Biochemist: The target is a bacterial four helix bundle protein: MNEKPNIIKDKSYLFAIQIVHLYKELLKQNEFVLSKQIVRSGTSIGANVEEALAAQSRKDFISKMSIASKEARETNYWLRLLRDTKLGNVSCILERLNESEEIIRIITSIVKTSKGRGAG

The starting nanobody, numbered sequentially along its chain, is: QLQLVESGGGLVQPGGSLRLSCAASGFTFSDDVMAWVRQPHGKGLEYIAQIFLKPGWTYYSDSVKGRFTISRDNAKNTLYLQMNSLKPEDTAMYYCAKSDYFRGGQHQYKGQGTQVTVSS

Co-folded model of the target and the binder:
């Protein structure tokens, strides 16, 4: 049966895969500092989403989703830094930037609706 | 109090079109992720489309992608589903739903539904 599709779970995992690929490309270019920062923050988004999906209270759910939002915003920062210092493949970085911005918007919406839930 | 009222269903021939409407009240419609779900007779619920807070922020199940279009009019507190190229397997009760991501959407509101029947 098709229950509710979980857009943020799917998008954050696919993003994590792409961040790992970006990390590997940066290592090949001898970038060992920013690459380490971005792989940690970029893969942490999905990890915190997974923790939120296992939450046993609405408060805990919101807390974990908010952490995922922070990690997505940090990842966006590192991606902008890579873009502006011309490190890595610019086309790849722009794609990851667009994806991070979408993830940020989705998580923000989920947190907002979870705090202001209707008749629940 | 929260209300979701679906309308626009009916009997239609294969290949035909219908437009469903959902009038929402009792919550801040523009702040919520909304969905259309359907239930064929004797079967479970199927999420078919979701729309986030802005026009164009939509996601579809594979069963309806390319044929159905979800939209919203925040000024009128109304959710829409345009259904084209209807098939007999689209026969179901159709509900609009207020999405809640806590516990995978276990606590969701839907209206009483509107029946769509596709047969010759």
């Amino acid at each position: 049966m098709n229950e509710k599709p979980n857009i943020i779970k799917d998008k954050s995992y696919l993003f994590a895969i792409q961040i790992v690929h970006l990390y590997k490309e940066l290592l090949k270019q001898n970038e060992f500092v920013l690459s380490k920062q971005i792989v940690r923050s970029g893969t942490s988004i999905g990890a915190n989403v997974e923790e939120a999906l296992a939450a046993q209270s609405r408060k805990d759910f919101i807390s974990k989703m908010s952490i995922a939002s922070k990690e997505a915003r940090e990842t966006n920062y590192w991606l902008r830094l890579l873009r502006d210092t011309k490190l890595g493949n610019v086309s790849c970085i722009l794609e990851r930037l667009n994806e991070s911005e979408e993830i940020i918007r989705i998580i923000t919406s989920i947190v907002k609706t979870s705090k202001g839930r209707g008749a629940g | 109090q929260l209300q979701l009222v679906e309308s626009g269903g009916g009997l239609v021939q294969p290949g035909g079109s219908l437009r469903l409407s959902c009038a929402a009240s009792g919550f801040t419609f523009s702040d919520d992720v909304m969905a259309w779900v359907r239930q064929p007779h004797g079967k479970g619920l199927e999420y078919i489309a979701q729309i986030f807070l802005k026009p164009g922020w939509t996601y579809y199940s594979d069963s309806v992608k390319g044929r159905f279009t979800i939209s919203r009019d925040n000024a009128k507190n109304t959710l829409y589903l345009q259904m084209n190229s209807l098939k007999p397997e689209d026969t179901a009760m159709y509900y609009c739903a207020k999405s809640d991501y806590f516990r995978g959407g276990q606590h969701q509101y839907k209206g009483q539904g509107t029946q769509v029947t596709v047969s010759s």

Structural biologist: All structures and shifts in binding here are computed predictions, unconfirmed by measurement.

Biochemist: The binder's Y101, in CDR3, rests against target F61 and I110. Is predicted binding tighter or looser after Y101→Q?

Structural biologist: Looser, so Y101 stays. The mutant has no reliable pose, but glutamine probably covers those hydrophobic residues less well than a ring does.

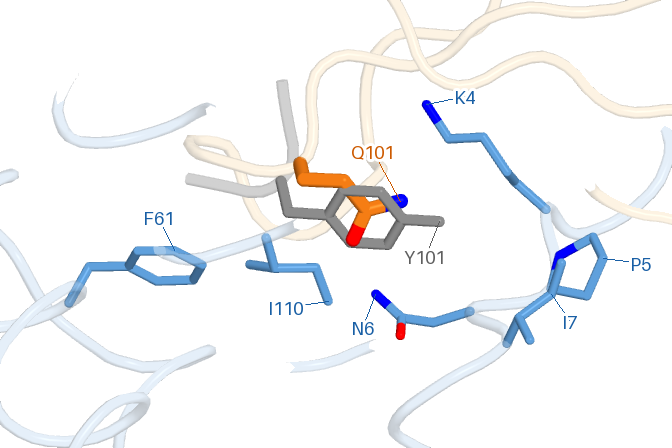
Y101→Q near target F61 and I110, with the old side chain gray, the new one orange and target residues blue. Dashes in these pictures mark polar contacts in a single prediction; a bond that most other predictions lack is treated as absent in the text.

Biochemist: Next door, D100 forms a salt bridge with target R58. Is modelled binding lower or higher after D100→S?

Structural biologist: Lower, and D100 is kept. The new contacts are uncertain, though a neutral serine cannot form that bridge, which may explain the loss.

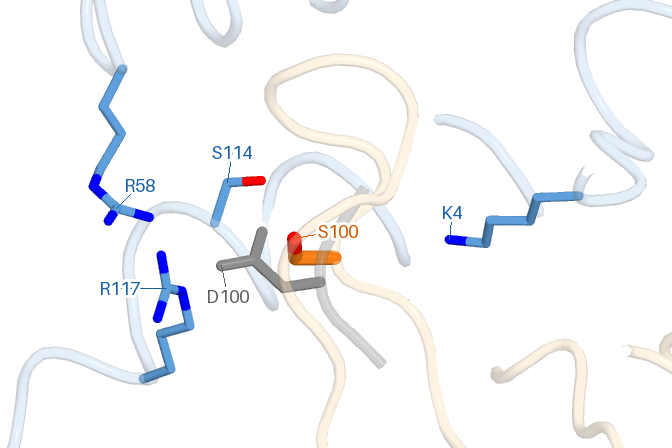
D100→S with target K4, R58, S114 and R117.

Biochemist: K54, in CDR2, has no steady partner on the target. Good or bad for predicted binding: K54→D?

Structural biologist: Good, and this mutant becomes the current lead. D54 forms a salt bridge with target R105, so reversing the charge probably suits this basic stretch of helix. Nearby, binder L53 picks up target K112, and binder W57 picks up target E102.

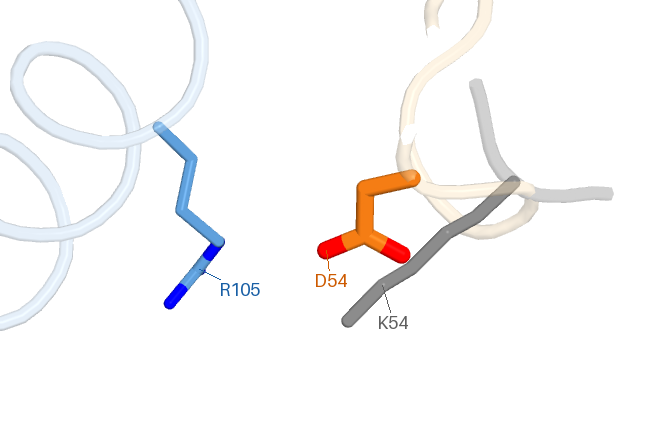
K54→D beside target R105.

Biochemist: In the same loop, F52 lies against target I7, I106 and S109. Would F52→L be expected to mature affinity?

Structural biologist: No, it erodes predicted affinity, so F52 remains. No dependable pose emerges. Leucine is still hydrophobic, but may be too small to span the surface the ring covers.

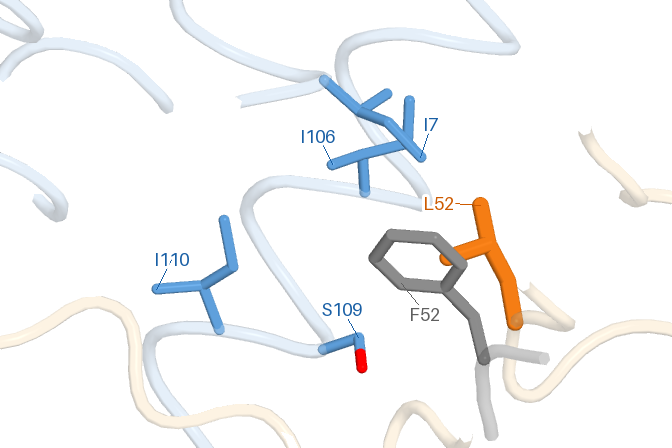
F52→L among target I7, I106, S109 and I110.

Biochemist: H107, in CDR3, makes no consistent target contact. Is computed binding gained or reduced with H107→Y?

Structural biologist: Neither; it's about the same, and the current lead stands. Y107 only grazes target K4, probably too lightly to matter. Elsewhere, binder W57 gains target I106, while the salt bridges from binder D54 to target R105 and binder D100 to target R117 drop out.

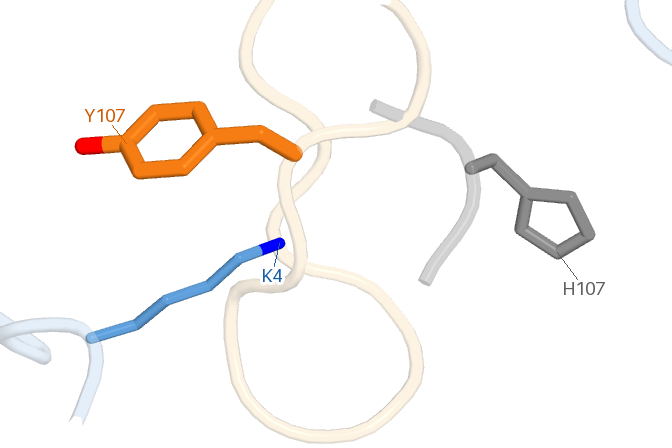
H107→Y near target K4, with the old binder laid onto the new pose.

Biochemist: Back in CDR2, L53 touches target S109 and K112. Does L53→Q make modelled binding tighter or looser?

Structural biologist: Tighter, so it joins K54→D in the current lead. Q53 hydrogen-bonds to both the side chain and backbone of target S109, suggesting that this spot prefers a polar partner. Binder V33 and S99 also reach target T113. The gain comes even though binder D31 and D54 lose their salt bridges.

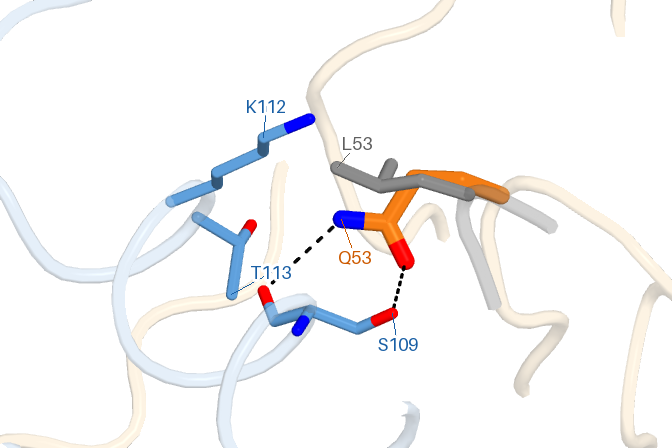
L53→Q with target S109, K112 and T113.

Biochemist: CDR3's F102 nestles against target Q56, S57, R58 and F61. Is predicted binding lower or higher after F102→S?

Structural biologist: Much lower, so F102 stays. The mutant cannot be placed with confidence. The ring covers a patch where a target loop meets a helix, and a small, polar serine presumably leaves it bare.

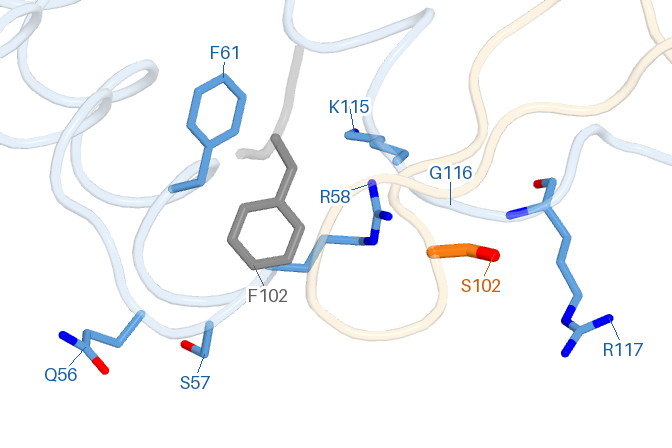
F102→S laid onto the earlier design's pose, near target Q56, S57, R58 and F61.

Biochemist: W57, in CDR2, contacts target E102 and I106 and hydrogen-bonds to that glutamate. Would W57→L count as affinity-maturing in the predictions?

Structural biologist: Yes, it matures predicted affinity and is carried forward. L57 sits against target R105 and I106, where a smaller hydrophobic group may fit well enough to outweigh the lost hydrogen bond. CDR1 contacts shift too: binder D31 and D32 form salt bridges with target K112 and R117 respectively, while binder V33 lets go of target T113.

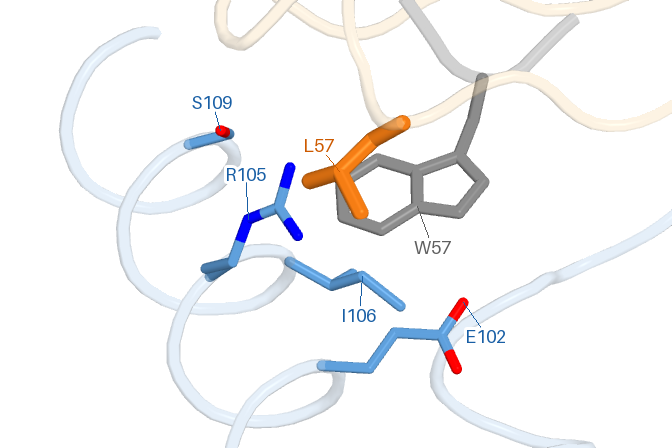
W57→L with target E102, R105, I106 and S109.

Biochemist: Binder Q53 now hydrogen-bonds to target T113 and the backbone of S109, while binder H107 brushes target K4. Is modelled binding gained or reduced with Q53→S + H107→Y?

Structural biologist: Gained, and both enter the current lead. S53 makes backbone and side-chain hydrogen bonds to target S109, and Y107 leans on target K4. Binder Q50 and Y101 also engage target I7. The shorter serine may let the binder settle differently. H107→Y alone is neutral in an earlier background, but neither change is isolated in this one, so the credit belongs to the pair.

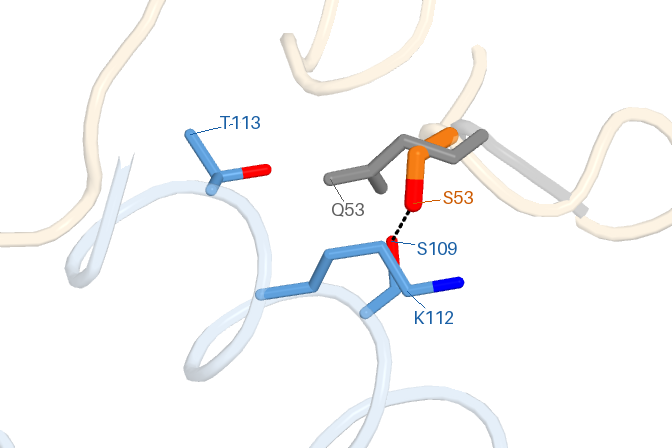
Q53→S beside target S109, K112 and T113.

Biochemist: Binder D100 still pairs with target R58. Is D100→R predicted to be good or bad for binding?

Structural biologist: Bad, so the aspartate stays. R100 makes a backbone hydrogen bond to target K4, but the salt bridge is gone. Since serine also fares worse, this position probably needs its negative charge.

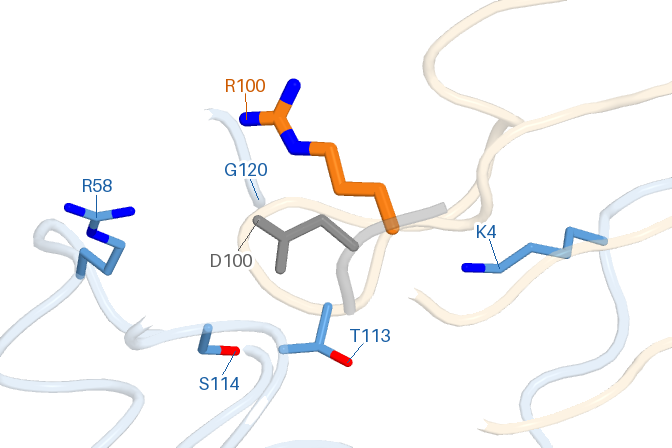
D100→R with target K4, R58, T113 and S114.

Biochemist: D32, in CDR1, only skims target T113, and Q108, in CDR3, has no stable contact. Would D32→A + Q108→D be expected to mature affinity?

Structural biologist: No, predicted affinity stays flat, and the pair is not adopted. A32 still just skims target T113, while D108 forms a salt bridge with target K4. Both changes could be neutral, or they could cancel; this mutant alone cannot tell us.

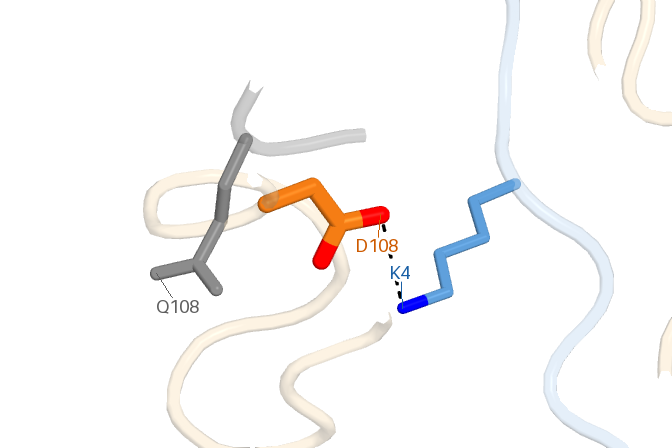
Q108→D beside target K4.

Biochemist: Binder F52 now lies against target I7, I106, S109 and I110. Tighter or looser computed binding after F52→R?

Structural biologist: Far looser, so F52 is retained. There is no trustworthy pose, but burying a charge among isoleucines is likely to be costly. Together with the leucine result, this points to a need for a large nonpolar ring.

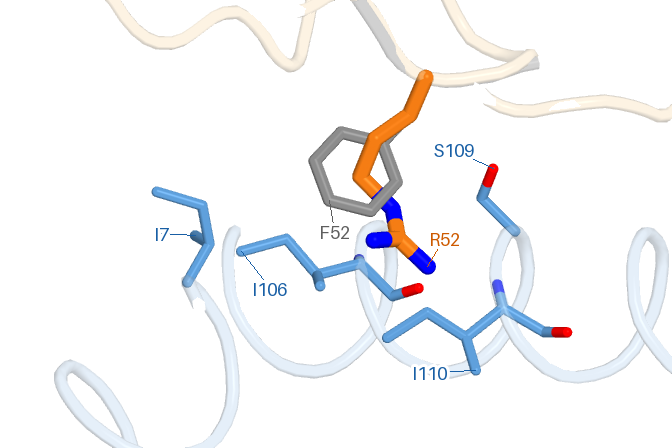
F52→R laid onto the earlier design's pose, among target I7, I106, S109 and I110.

Biochemist: S99, in CDR3, hydrogen-bonds to target K4. Is modelled binding lower or higher after S99→N?

Structural biologist: Neither; it's essentially the same, and the current lead keeps S99. N99 finds no steady partner, and binder Y101 loses its hydrogen bond to target I7. Binder D31 regains its salt bridge with target K112, which may compensate.

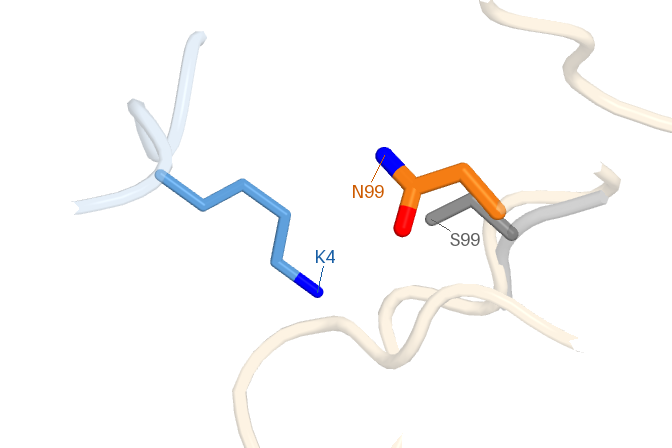
S99→N near target K4.

Biochemist: Binder Q108 still has no lasting hold on the target. Good or bad for predicted binding: Q108→D alone?

Structural biologist: Good, and it becomes part of the current lead. Here D108 forms a salt bridge with target R117, and the other contacts hold, so the added charge pair is the likely reason. This suggests that D32→A offsets the benefit in the double mutant, although D108 has a different partner there.

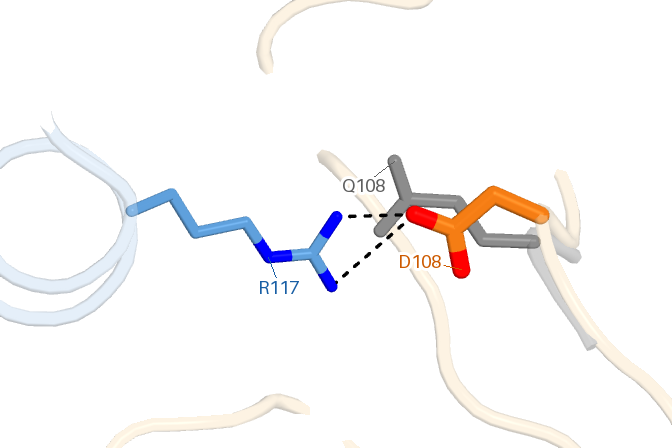
Q108→D beside target R117.

Biochemist: Binder Y101 now touches target N6, I8 and I110 and hydrogen-bonds to the backbone of target I7. Is computed binding gained or reduced with Y101→F?

Structural biologist: Reduced, so tyrosine stays. F101 contacts target N6, F61 and I110, but has no hydroxyl for that hydrogen bond. Binder L45 and Q50 also lose contacts with the target's N-terminal segment. Given the glutamine result, both ring and hydroxyl appear to matter.

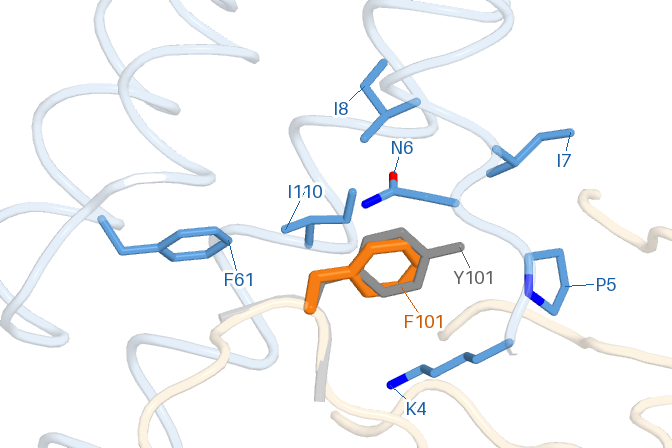
Y101→F with target N6, I7, I8, F61 and I110.

Biochemist: In the current lead, D32 forms a salt bridge with target R117. Is predicted binding tighter or looser after D32→I?

Structural biologist: Looser, so D32 remains. I32 rests on target T113 instead, and binder Q50 loses its packing against target K4 and I7. The new nonpolar contact probably cannot repay the lost charge pair, which fits the suspected cost of alanine here.

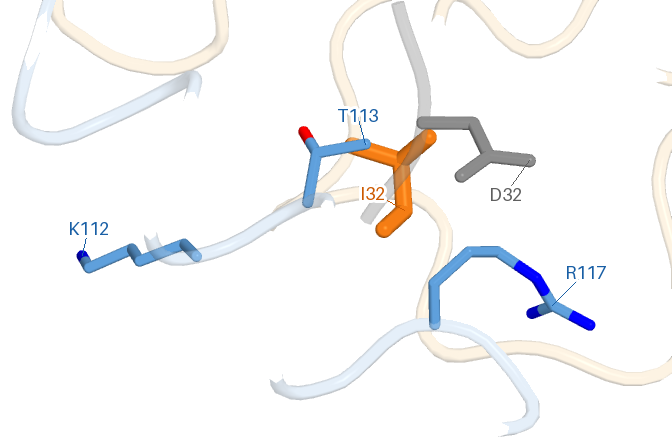
D32→I with target K112, T113 and R117.

Biochemist: Which design comes out best overall?

Structural biologist: The one carrying L53→S + K54→D + W57→L + H107→Y + Q108→D. It is predicted to bind far better than the start, with a confidently modelled interface. Its sequence is: QLQLVESGGGLVQPGGSLRLSCAASGFTFSDDVMAWVRQPHGKGLEYIAQIFSDPGLTYYSDSVKGRFTISRDNAKNTLYLQMNSLKPEDTAMYYCAKSDYFRGGQYDYKGQGTQVTVSS

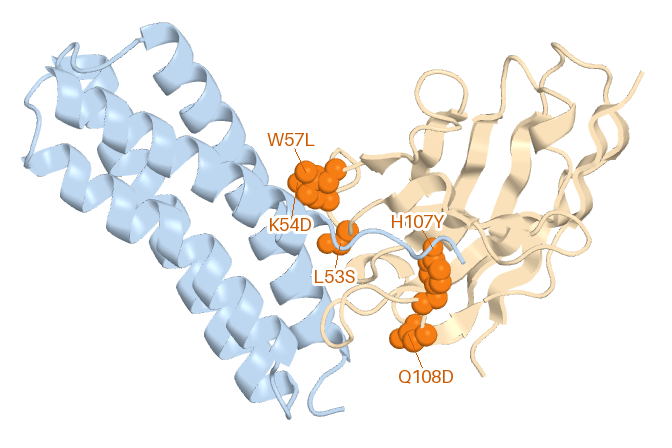
The whole final complex, with the target pale blue, the binder pale orange and side chains that differ from the start as orange spheres.

Biochemist: What does this target want from a binder?

Structural biologist: The predictions favor aromatic anchors: binder F52 on target I7, I106 and I110, binder F102 on target S57, R58 and F61, and binder Y101 with its hydroxyl available to the backbone of target I7.

Around those, they favor acids facing the target's arginines: binder D54 toward R105, D100 toward R58 and R117, and D32 and D108 toward R117. The D54 bridge comes and goes between models, so that pairing is less certain. Binder position 53 does best with a hydrogen-bonding side chain for target S109, and position 57 with leucine over tryptophan. Binder Y107 suits target K4 but shows no benefit alone, and position 99 tolerates serine or asparagine.

The predictions argue against removing the acids at binder positions 32 and 100, dropping either the ring or the hydroxyl at 101, or shrinking F52. The largest predicted losses come from putting arginine at 52 or serine at 102.